# Interface substitutions in a minibinder against a DUF3996 protein

The target is a DUF3996 domain-containing protein from Myxococcia.

Target sequence: MTLLALAALAGDAQATEIGTSNMFGLGIQLGDPLGLTGKYYLGGRTNAIDFTVGSHYYNNDYYYSNLALQAAFHWHLVELTSGGGVAIPFRIGVGGFLVFGDYYYNGRYDEFGFGARVPFGLDFDLESLPMQFYVELAFDLVLFPAPGPYVDGGVGFRYYF

Starting minibinder: MTEKEKLEKALEETKERLKEYEDAYEYYKENSGDLAPQDFLARQIVASEIYIALLEALLKELN

A model of the two together, with the target as the first chain:
């Protein structure tokens, strides 16, 4: 099944206002990073940009940063289900991250870092309220201070305006 | 360094780190109730395995 075939299966019968009338959401993410998140739909429900401002700073001897900024462009490829008051699109994105302050990765310590990220997510868009829960897992490629892989992500909640 | 040599170096370094993560994961699993290091190490093992597969595929492309 190609990405094009998956997109063709995306339904248009559902009533949520997220991504149509209410295009901008703000909320929180729990996990790695922990912080505040926003998402903006680019006309319709197919494409969006998200961002998160947070920290990888907790009880972790191998990876942390005081401040992390991340952003990605997402394609919402297919709804796994809709009905029962919730639409559940699956999305894949591409984006990047910047880290500031005491950044630690693989025994390297620096005041700054950056890299690329490929997030995969499921959104749980409520049909009757402008609320979204999500789960996300991302493959990151740290590019500075040294190249290497990292997996992060979490769960979150956004309210759309 | 050539592109092939850069990829081979990255592959070797990633395999070394993967072994370190696997050893540390076993240590924390056996000797600690702290779930945060276990969570990180499990994720990093998966990330390293994916990256190794990617590097090996790229090296095959160069042959």
């Amino acid at each position: 099944m190609t990405l094009l075939a998956l997109a063709a299966l995306a339904g248009d019968a559902q009533a949520t206002e997220i991504g149509t009338s209410n295009m901008f959401g703000l909320g929180i993410q729990l996990g790695d990073p922990l912080g505040l998140t926003g998402k903006y739909y680019l006309g319709g429900r197919t494409n969006a940009i998200d961002f998160t401002v947070g920290s990888h700073y907790y009880n972790n001897d191998y990876y942390y940063s005081n401040l992390a900024l991340q952003a990605a462009f997402h394609w919402h490829l297919v709804e796994l289900t809709s009905g029962g008051g919730v639409a559940i699109p699956f999305r894949i994105g591409v984006g990047g991250f910047l880290v500031f302050g005491d950044y630690y990765y693989n025994g390297r310590y620096d005041e700054f870092g950056f890299g690329a990220r490929v997030p995969f997510g499921l959104d749980f868009d409520l049909e009757s309220l402008p609320m979204q829960f999500y789960v996300e897992l991302a493959f990151d490629l740290v590019l500075f201070p040294a190249p290497g892989p990292y997996v992060d992500g979490g769960v979150g909640f956004r309210y759309y305006f | 360094m050539t592109e092939k040599e850069k990829l081979e170096k990255a592959l070797e370094e990633t395999k070394e780190r993967l072994k370190e993560y696997e050893d540390a994961y076993e240590y924390y699993k056996e000797n600690s109730g702290d779930l945060a290091p276990q969570d990180f190490l499990a994720r990093q093992i998966v990330a390293s395995e994916i990256y190794i597969a990617l590097l090996e595929a790229l090296l095959k492309e160069l042959n």

All structures and outcomes described here are computed predictions, not laboratory measurements.

## The second helix and the target's strands

Step 1 combines Y21S, Q44T and Y51M. Tyr21, on the binder's first helix, hydrogen-bonds to target Asn106. On the second helix, Gln44 hydrogen-bonds to the backbone of target Pro149 and rests against Tyr150, while Tyr51 covers target Leu141 and Pro149. Computed binding goes down sharply, and the starting design remains the running best. The variant cannot be placed reliably on the target. Losing two aromatic rings and shortening a hydrogen-bonding side chain may all contribute.

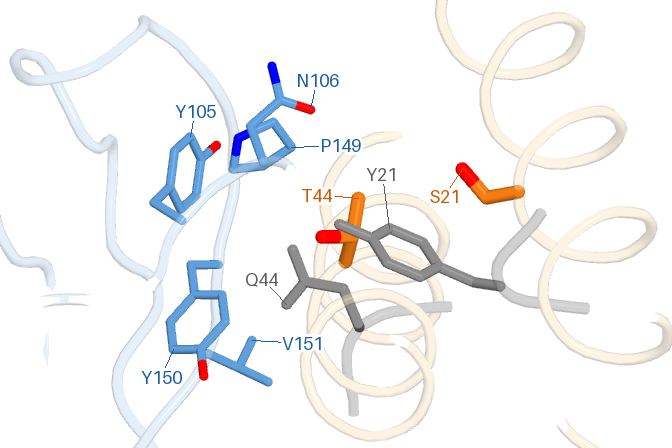
Q44T and Y21S, with old side chains in gray, new ones in orange, and target residues including Asn106, Pro149 and Tyr150 in blue. Here and below, any dashes link polar atoms that lie close in one sampled model; only those that persist from model to model count as bonds in the text.

Step 2 introduces Y28W, A47F and Y51V. Binder Tyr28, on the first helix, grazes target Asp61; Ala47, on the second, sits against target Pro149, Tyr150 and Val151; and Tyr51 contacts target Leu141 and Pro149. The set is predicted to destabilize the complex severely and is dropped. No dependable arrangement emerges, perhaps because it adds bulk at a close contact while removing it from a neighboring one.

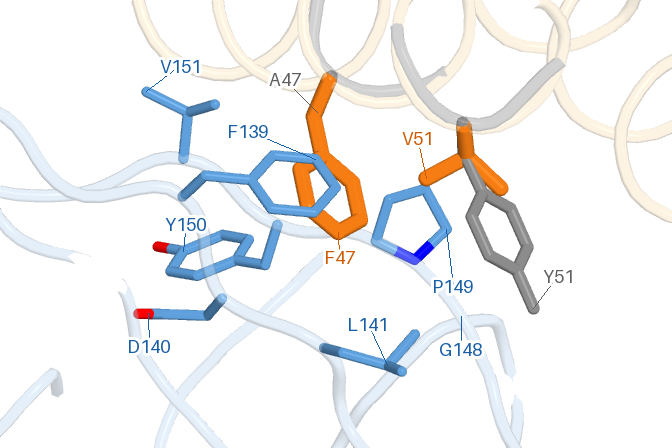
A47F and Y51V overlaid on the earlier pose, near target Leu141, Pro149, Tyr150 and Val151.

Step 3 makes A47F alone, replacing the methyl group that meets target Pro149, Tyr150 and Val151. Computed binding falls steeply, so alanine stays. The binder's position is again uncertain. The helix probably lies too close to this strand to accommodate a phenyl ring.

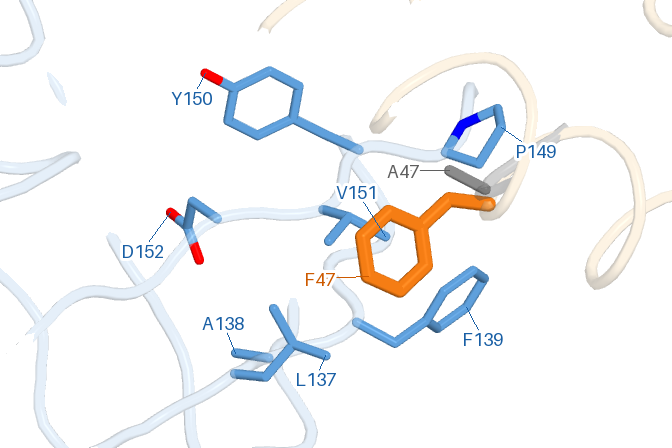
A47F overlaid on the earlier pose, near target Phe139, Pro149, Tyr150 and Val151.

Step 4 brings together R17A, Y21A and R43Y. Binder Arg17 and Tyr21 both reach target Asn106 from the first helix. Arg43, on the second, forms a salt bridge with target Asp32, lies against Val151 and hydrogen-bonds to its backbone. These substitutions are expected to hurt badly and are discarded. No trustworthy contacts can be assigned. Tyrosine cannot supply the charge that pairs with target Asp32, although the two truncations may also matter.

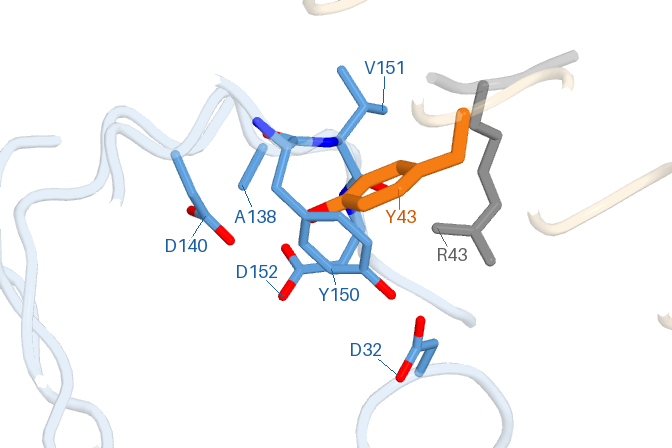
R43Y overlaid on the earlier pose, near target Asp32, Val151 and Asp152.

Step 5 tests A24I, D34L and A47Q. Binder Ala24, on the first helix, brushes target Tyr62, the loop residue Asp34 has no consistent partner, and Ala47 faces target Pro149 to Val151. Computed binding drops far below that of the running best, and the bound geometry is unresolved. Crowding by glutamine at position 47 would fit step 3, but its effect is not isolated here.

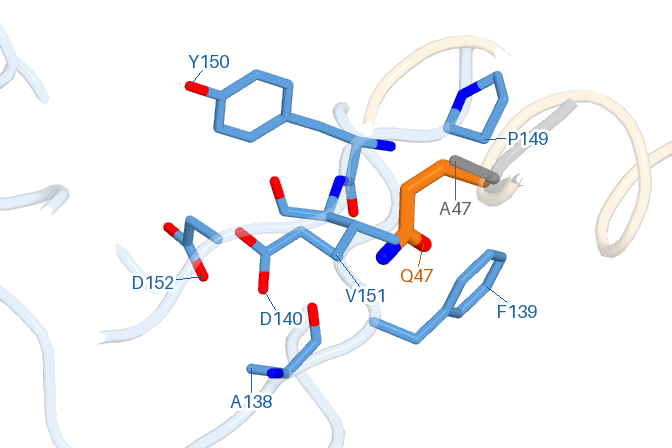
A47Q overlaid on the earlier pose, near target Pro149, Tyr150 and Val151.

Step 6 consists of D34I, F40L and A47P. Besides the binder's unengaged Asp34 and strand-facing Ala47, it alters Phe40, a second-helix ring set among target Tyr62, Tyr63 and Tyr150. Computed binding goes down, leaving the starting design in place. The model finds no reliable fit. Leucine may cover the tyrosines less well, and proline may distort the helix.

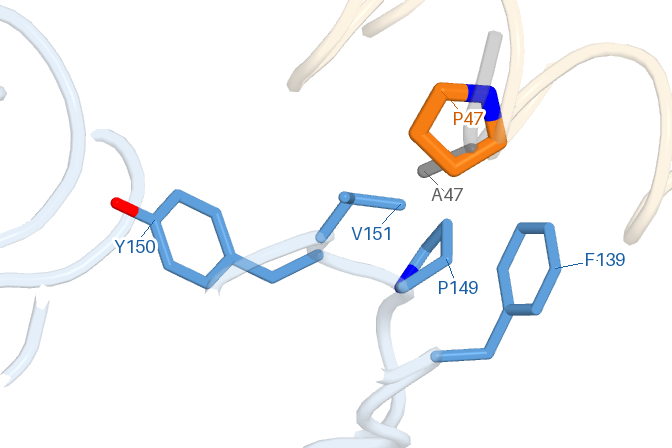
A47P with target Phe139, Pro149, Tyr150 and Val151.

## The tyrosine-rich loop and the Val151 strand

Step 7 makes A36I near the start of the binder's second helix, where alanine only skims target Asn59. The substitution is predicted to stabilize the complex greatly and enters the running best. Ile36 lies against target Tyr57, Tyr58 and Tyr63, suggesting that its larger, branched side chain buries aromatic surface that alanine cannot reach. Elsewhere, binder Pro37 meets target Tyr58, Tyr28 hydrogen-bonds to target Asp61, and Arg17 replaces Tyr21 as the hydrogen-bond partner of target Asn106.

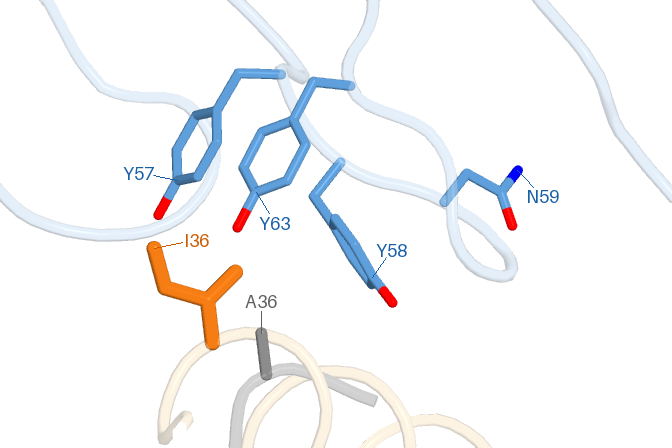
A36I with target Tyr57, Tyr58, Asn59 and Tyr63.

Step 8 adds only A47P, at the binder's contact with target Pro149, Tyr150 and Val151. A large fall in computed binding follows, and alanine is retained. The variant has no well-defined placement. Proline is compact but lacks the backbone amide hydrogen that a helix uses, so it probably disturbs the segment carrying binder Arg43 and Gln44.

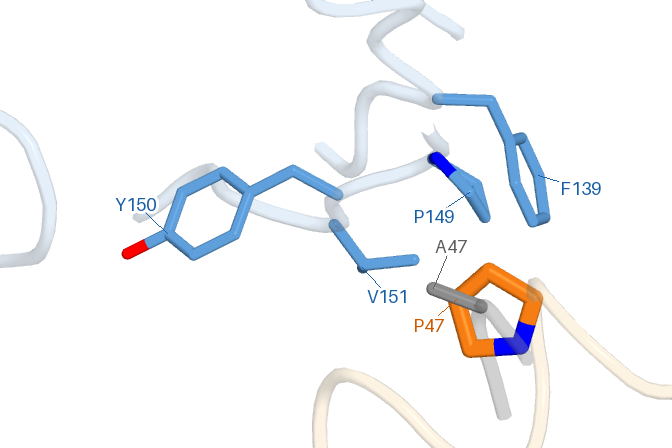
A47P beside target Phe139 and the stretch from Pro149 to Val151.

Step 9 combines D34E, Q44E and A47K. In the running best, Asp34 lightly touches target Tyr63, Gln44 rests on target Tyr150 and now hydrogen-bonds to the Val151 backbone, and Ala47 adjoins the same strand. The combination is expected to hurt severely and is set aside. Its contacts cannot be modelled with confidence. Plausibly, lysine is too long and charged for the alanine's site, while charged glutamate cannot donate a hydrogen bond as glutamine does.

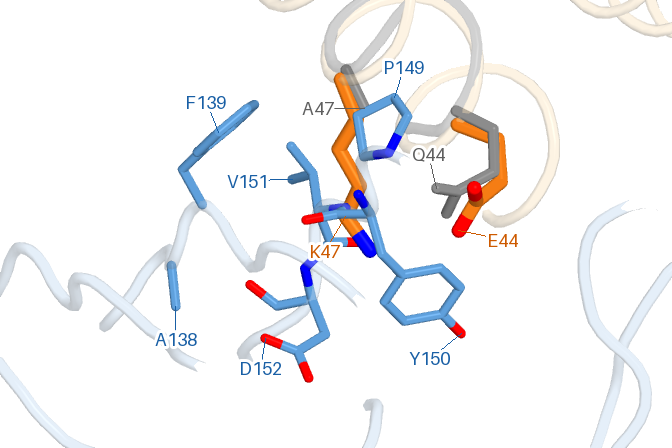
A47K and Q44E overlaid on the earlier pose, near target Pro149, Tyr150 and Val151.

Step 10 makes R43Q, changing the binder arginine that links target Asp32 with the Val151 backbone. This is predicted to destabilize the complex strongly, so arginine stays. No clear binding mode remains. Glutamine can still form hydrogen bonds but is shorter and neutral, which suggests that the site needs arginine's charge, its reach or both.

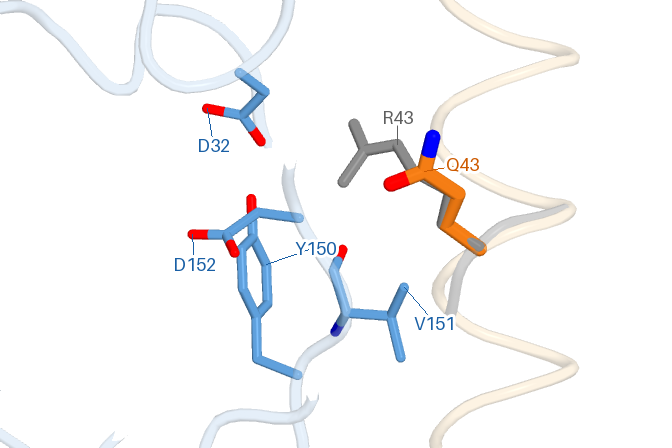
R43Q overlaid on the earlier pose, near target Asp32, Tyr150, Val151 and Asp152.

## Around target Tyr62 and Phe139

Step 11 introduces Y21F, Y28H and S48H. Binder Tyr21 now only grazes target Asn60 and Asn106, Tyr28 hydrogen-bonds to target Asp61, and Ser48, on the second helix, just reaches target Pro149. Computed binding goes up, and all three substitutions join A36I in the running best.

Phe21 settles against target Tyr62, while His48 hydrogen-bonds to that tyrosine and contacts both it and Pro149. His28 has no lasting partner. Binder Phe40, Arg43 and Tyr51 gain contacts with target Tyr62, Asp152 and Gly148, respectively. In exchange, Arg17 loses its hydrogen bond to target Asn106, Ile36 leaves target Tyr63, and Phe40 leaves target Asn59. Surrounding Tyr62 with rings is a likely reason for the gain, though no single substitution can be credited.

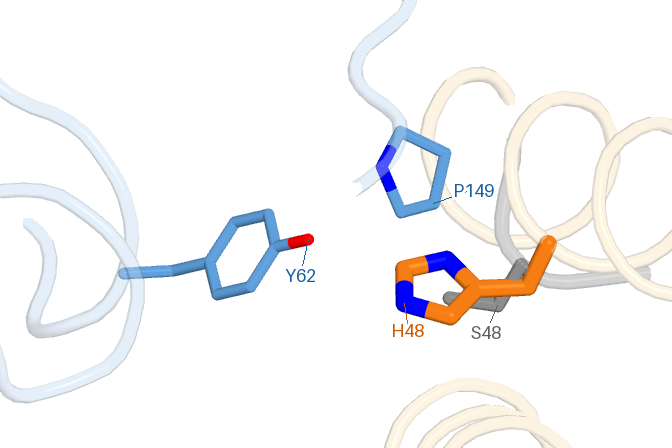
S48H with target Tyr62 and Pro149.

Step 12 makes L54I farther along the binder's second helix, where leucine has no persistent target contact. Computed binding is essentially unchanged, and the running best keeps leucine. Ile54 reaches target Phe139, while binder Arg43 loses its close packing with target Asp32. The added hydrophobic contact seems to offer little net benefit.

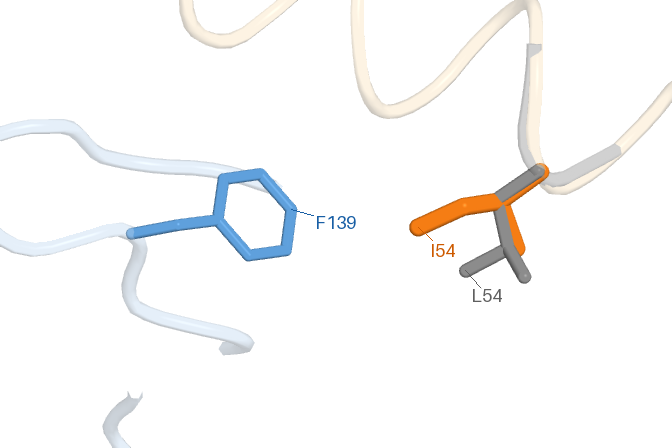
L54I with target Phe139.

Step 13 tests R17D, at a first-helix arginine that now lies against target Tyr62. The charge reversal is expected to hurt greatly and is not kept. Asp17 hydrogen-bonds to target Asn106, binder Phe21 picks up target Tyr105 and Asn106, and Ala24 meets target Tyr62. Meanwhile, Phe40 loses its packing with target Asn60, as does Arg43 with target Asp32 and Asp152. A short, negative side chain probably suits the tyrosine ring less well than a long, positive one, and the new contacts apparently do not compensate.

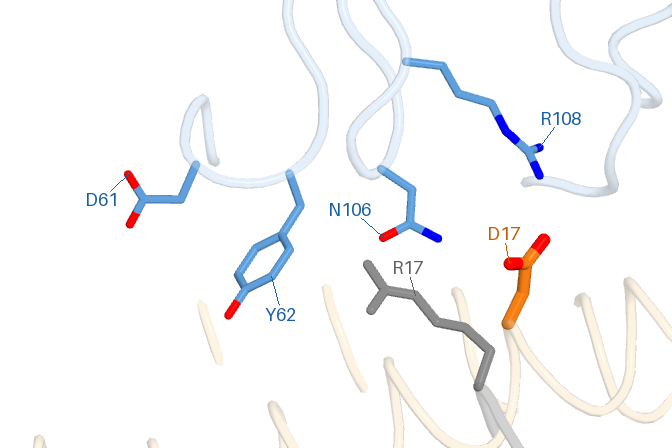
R17D with target Asp61, Tyr62, Asn106 and Arg108.

## From target Tyr58 to Pro149

Step 14 makes P37A early in the binder's second helix, where proline touches target Tyr58. Computed binding stays about level, and proline is retained. Ala37 makes no regular contact, but binder Arg17 regains its hydrogen bond to target Asn106 and Phe40 meets target Asn59. Phe40 and Arg43 lose the same packing as in step 13, so those losses alone are unlikely to explain that earlier drop. The proline's own contact appears dispensable.

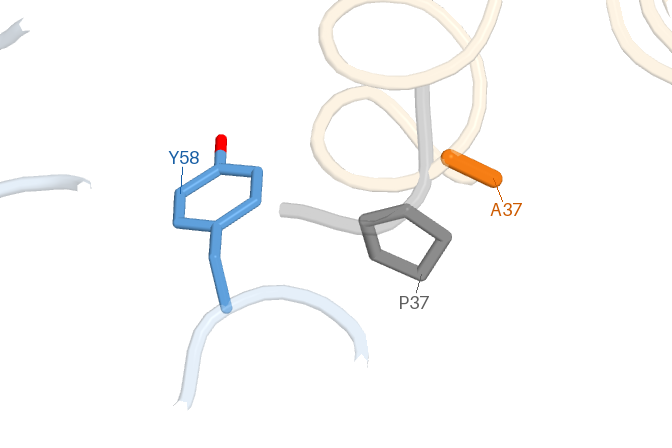
P37A with target Tyr58.

Step 15 combines I36W, Q44K and A47D. Binder Ile36 rests on target Tyr58, Gln44 engages target Tyr150 and the Val151 backbone, and Ala47 fits against target Pro149 to Val151. The set is predicted to destabilize the complex heavily and is dropped. Its modelled position is unreliable. Burying aspartate against the strand is probably costly, although the bulky tryptophan and the lost amide could contribute too.

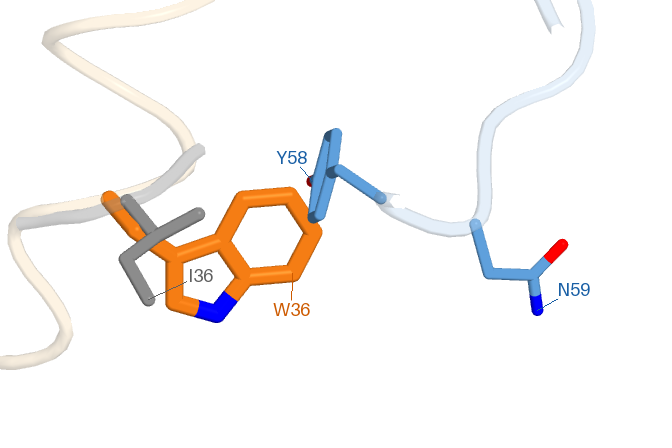
I36W overlaid on the earlier pose, near target Tyr58 and Asn59.

Step 16 joins P37A, Q44I and Y51F. Binder Pro37 touches target Tyr58, Gln44 contacts target Tyr150 and the Val151 backbone, and Tyr51 covers target Leu141, Gly148 and Pro149. Computed binding goes down by a wide margin, and the running best stands. No credible arrangement is available to explain why. Since P37A alone is neutral, the loss of the Gln44 amide, the Tyr51 hydroxyl or both is the likelier cause.

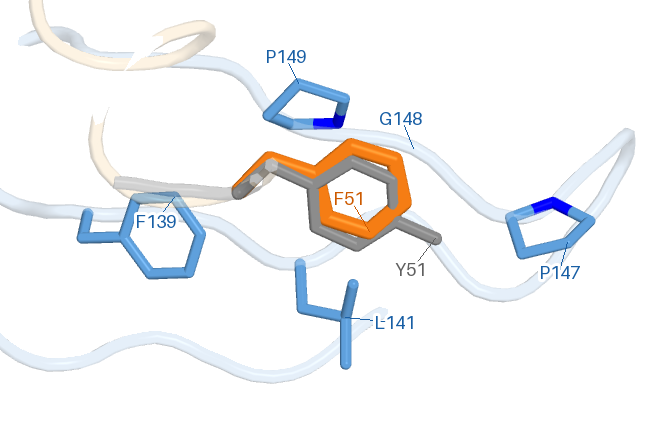
Y51F overlaid on the earlier pose, near target Leu141, Gly148 and Pro149.

## The whole interface

The best design overall comes from step 11 and carries Y21F, Y28H, A36I and S48H. Its computed binding is far above that of the starting design, and its interface is predicted with confidence.

Final minibinder: MTEKEKLEKALEETKERLKEFEDAYEYHKENSGDLIPQDFLARQIVAHEIYIALLEALLKELN

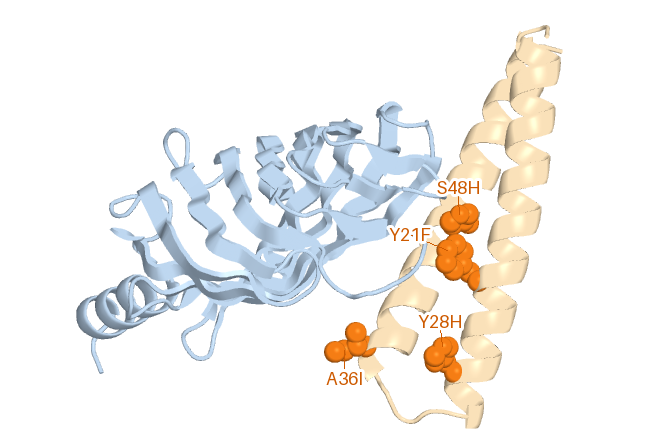
The final complex, with the target in pale blue, the binder in pale orange, and side chains that differ from the start as orange spheres.

The predictions favor a binder helix lying close against target Pro149 to Val151, with a small, helix-compatible alanine at position 47 and an arginine at 43 to pair with target Asp32. Binder Gln44 offers an amide to the strand's backbone, and Tyr51 covers target Leu141 and Pro149. Both seem worth keeping, although neither is changed alone. Binder Ile50 supplies an untested hydrophobic contact with target Phe139.

At the tyrosine-rich loop, the predictions favor isoleucine over alanine at binder position 36, against target Tyr58, which is the clearest single gain. They also favor enclosing target Tyr62 with the long, positive Arg17 and, as a group, the rings of Phe21, Phe40 and His48. Binder positions 37 and 54 tolerate the modest changes tried. The features to avoid are bulk, proline and probably charge at 47, a neutral replacement for Arg43, and a short acidic side chain at 17.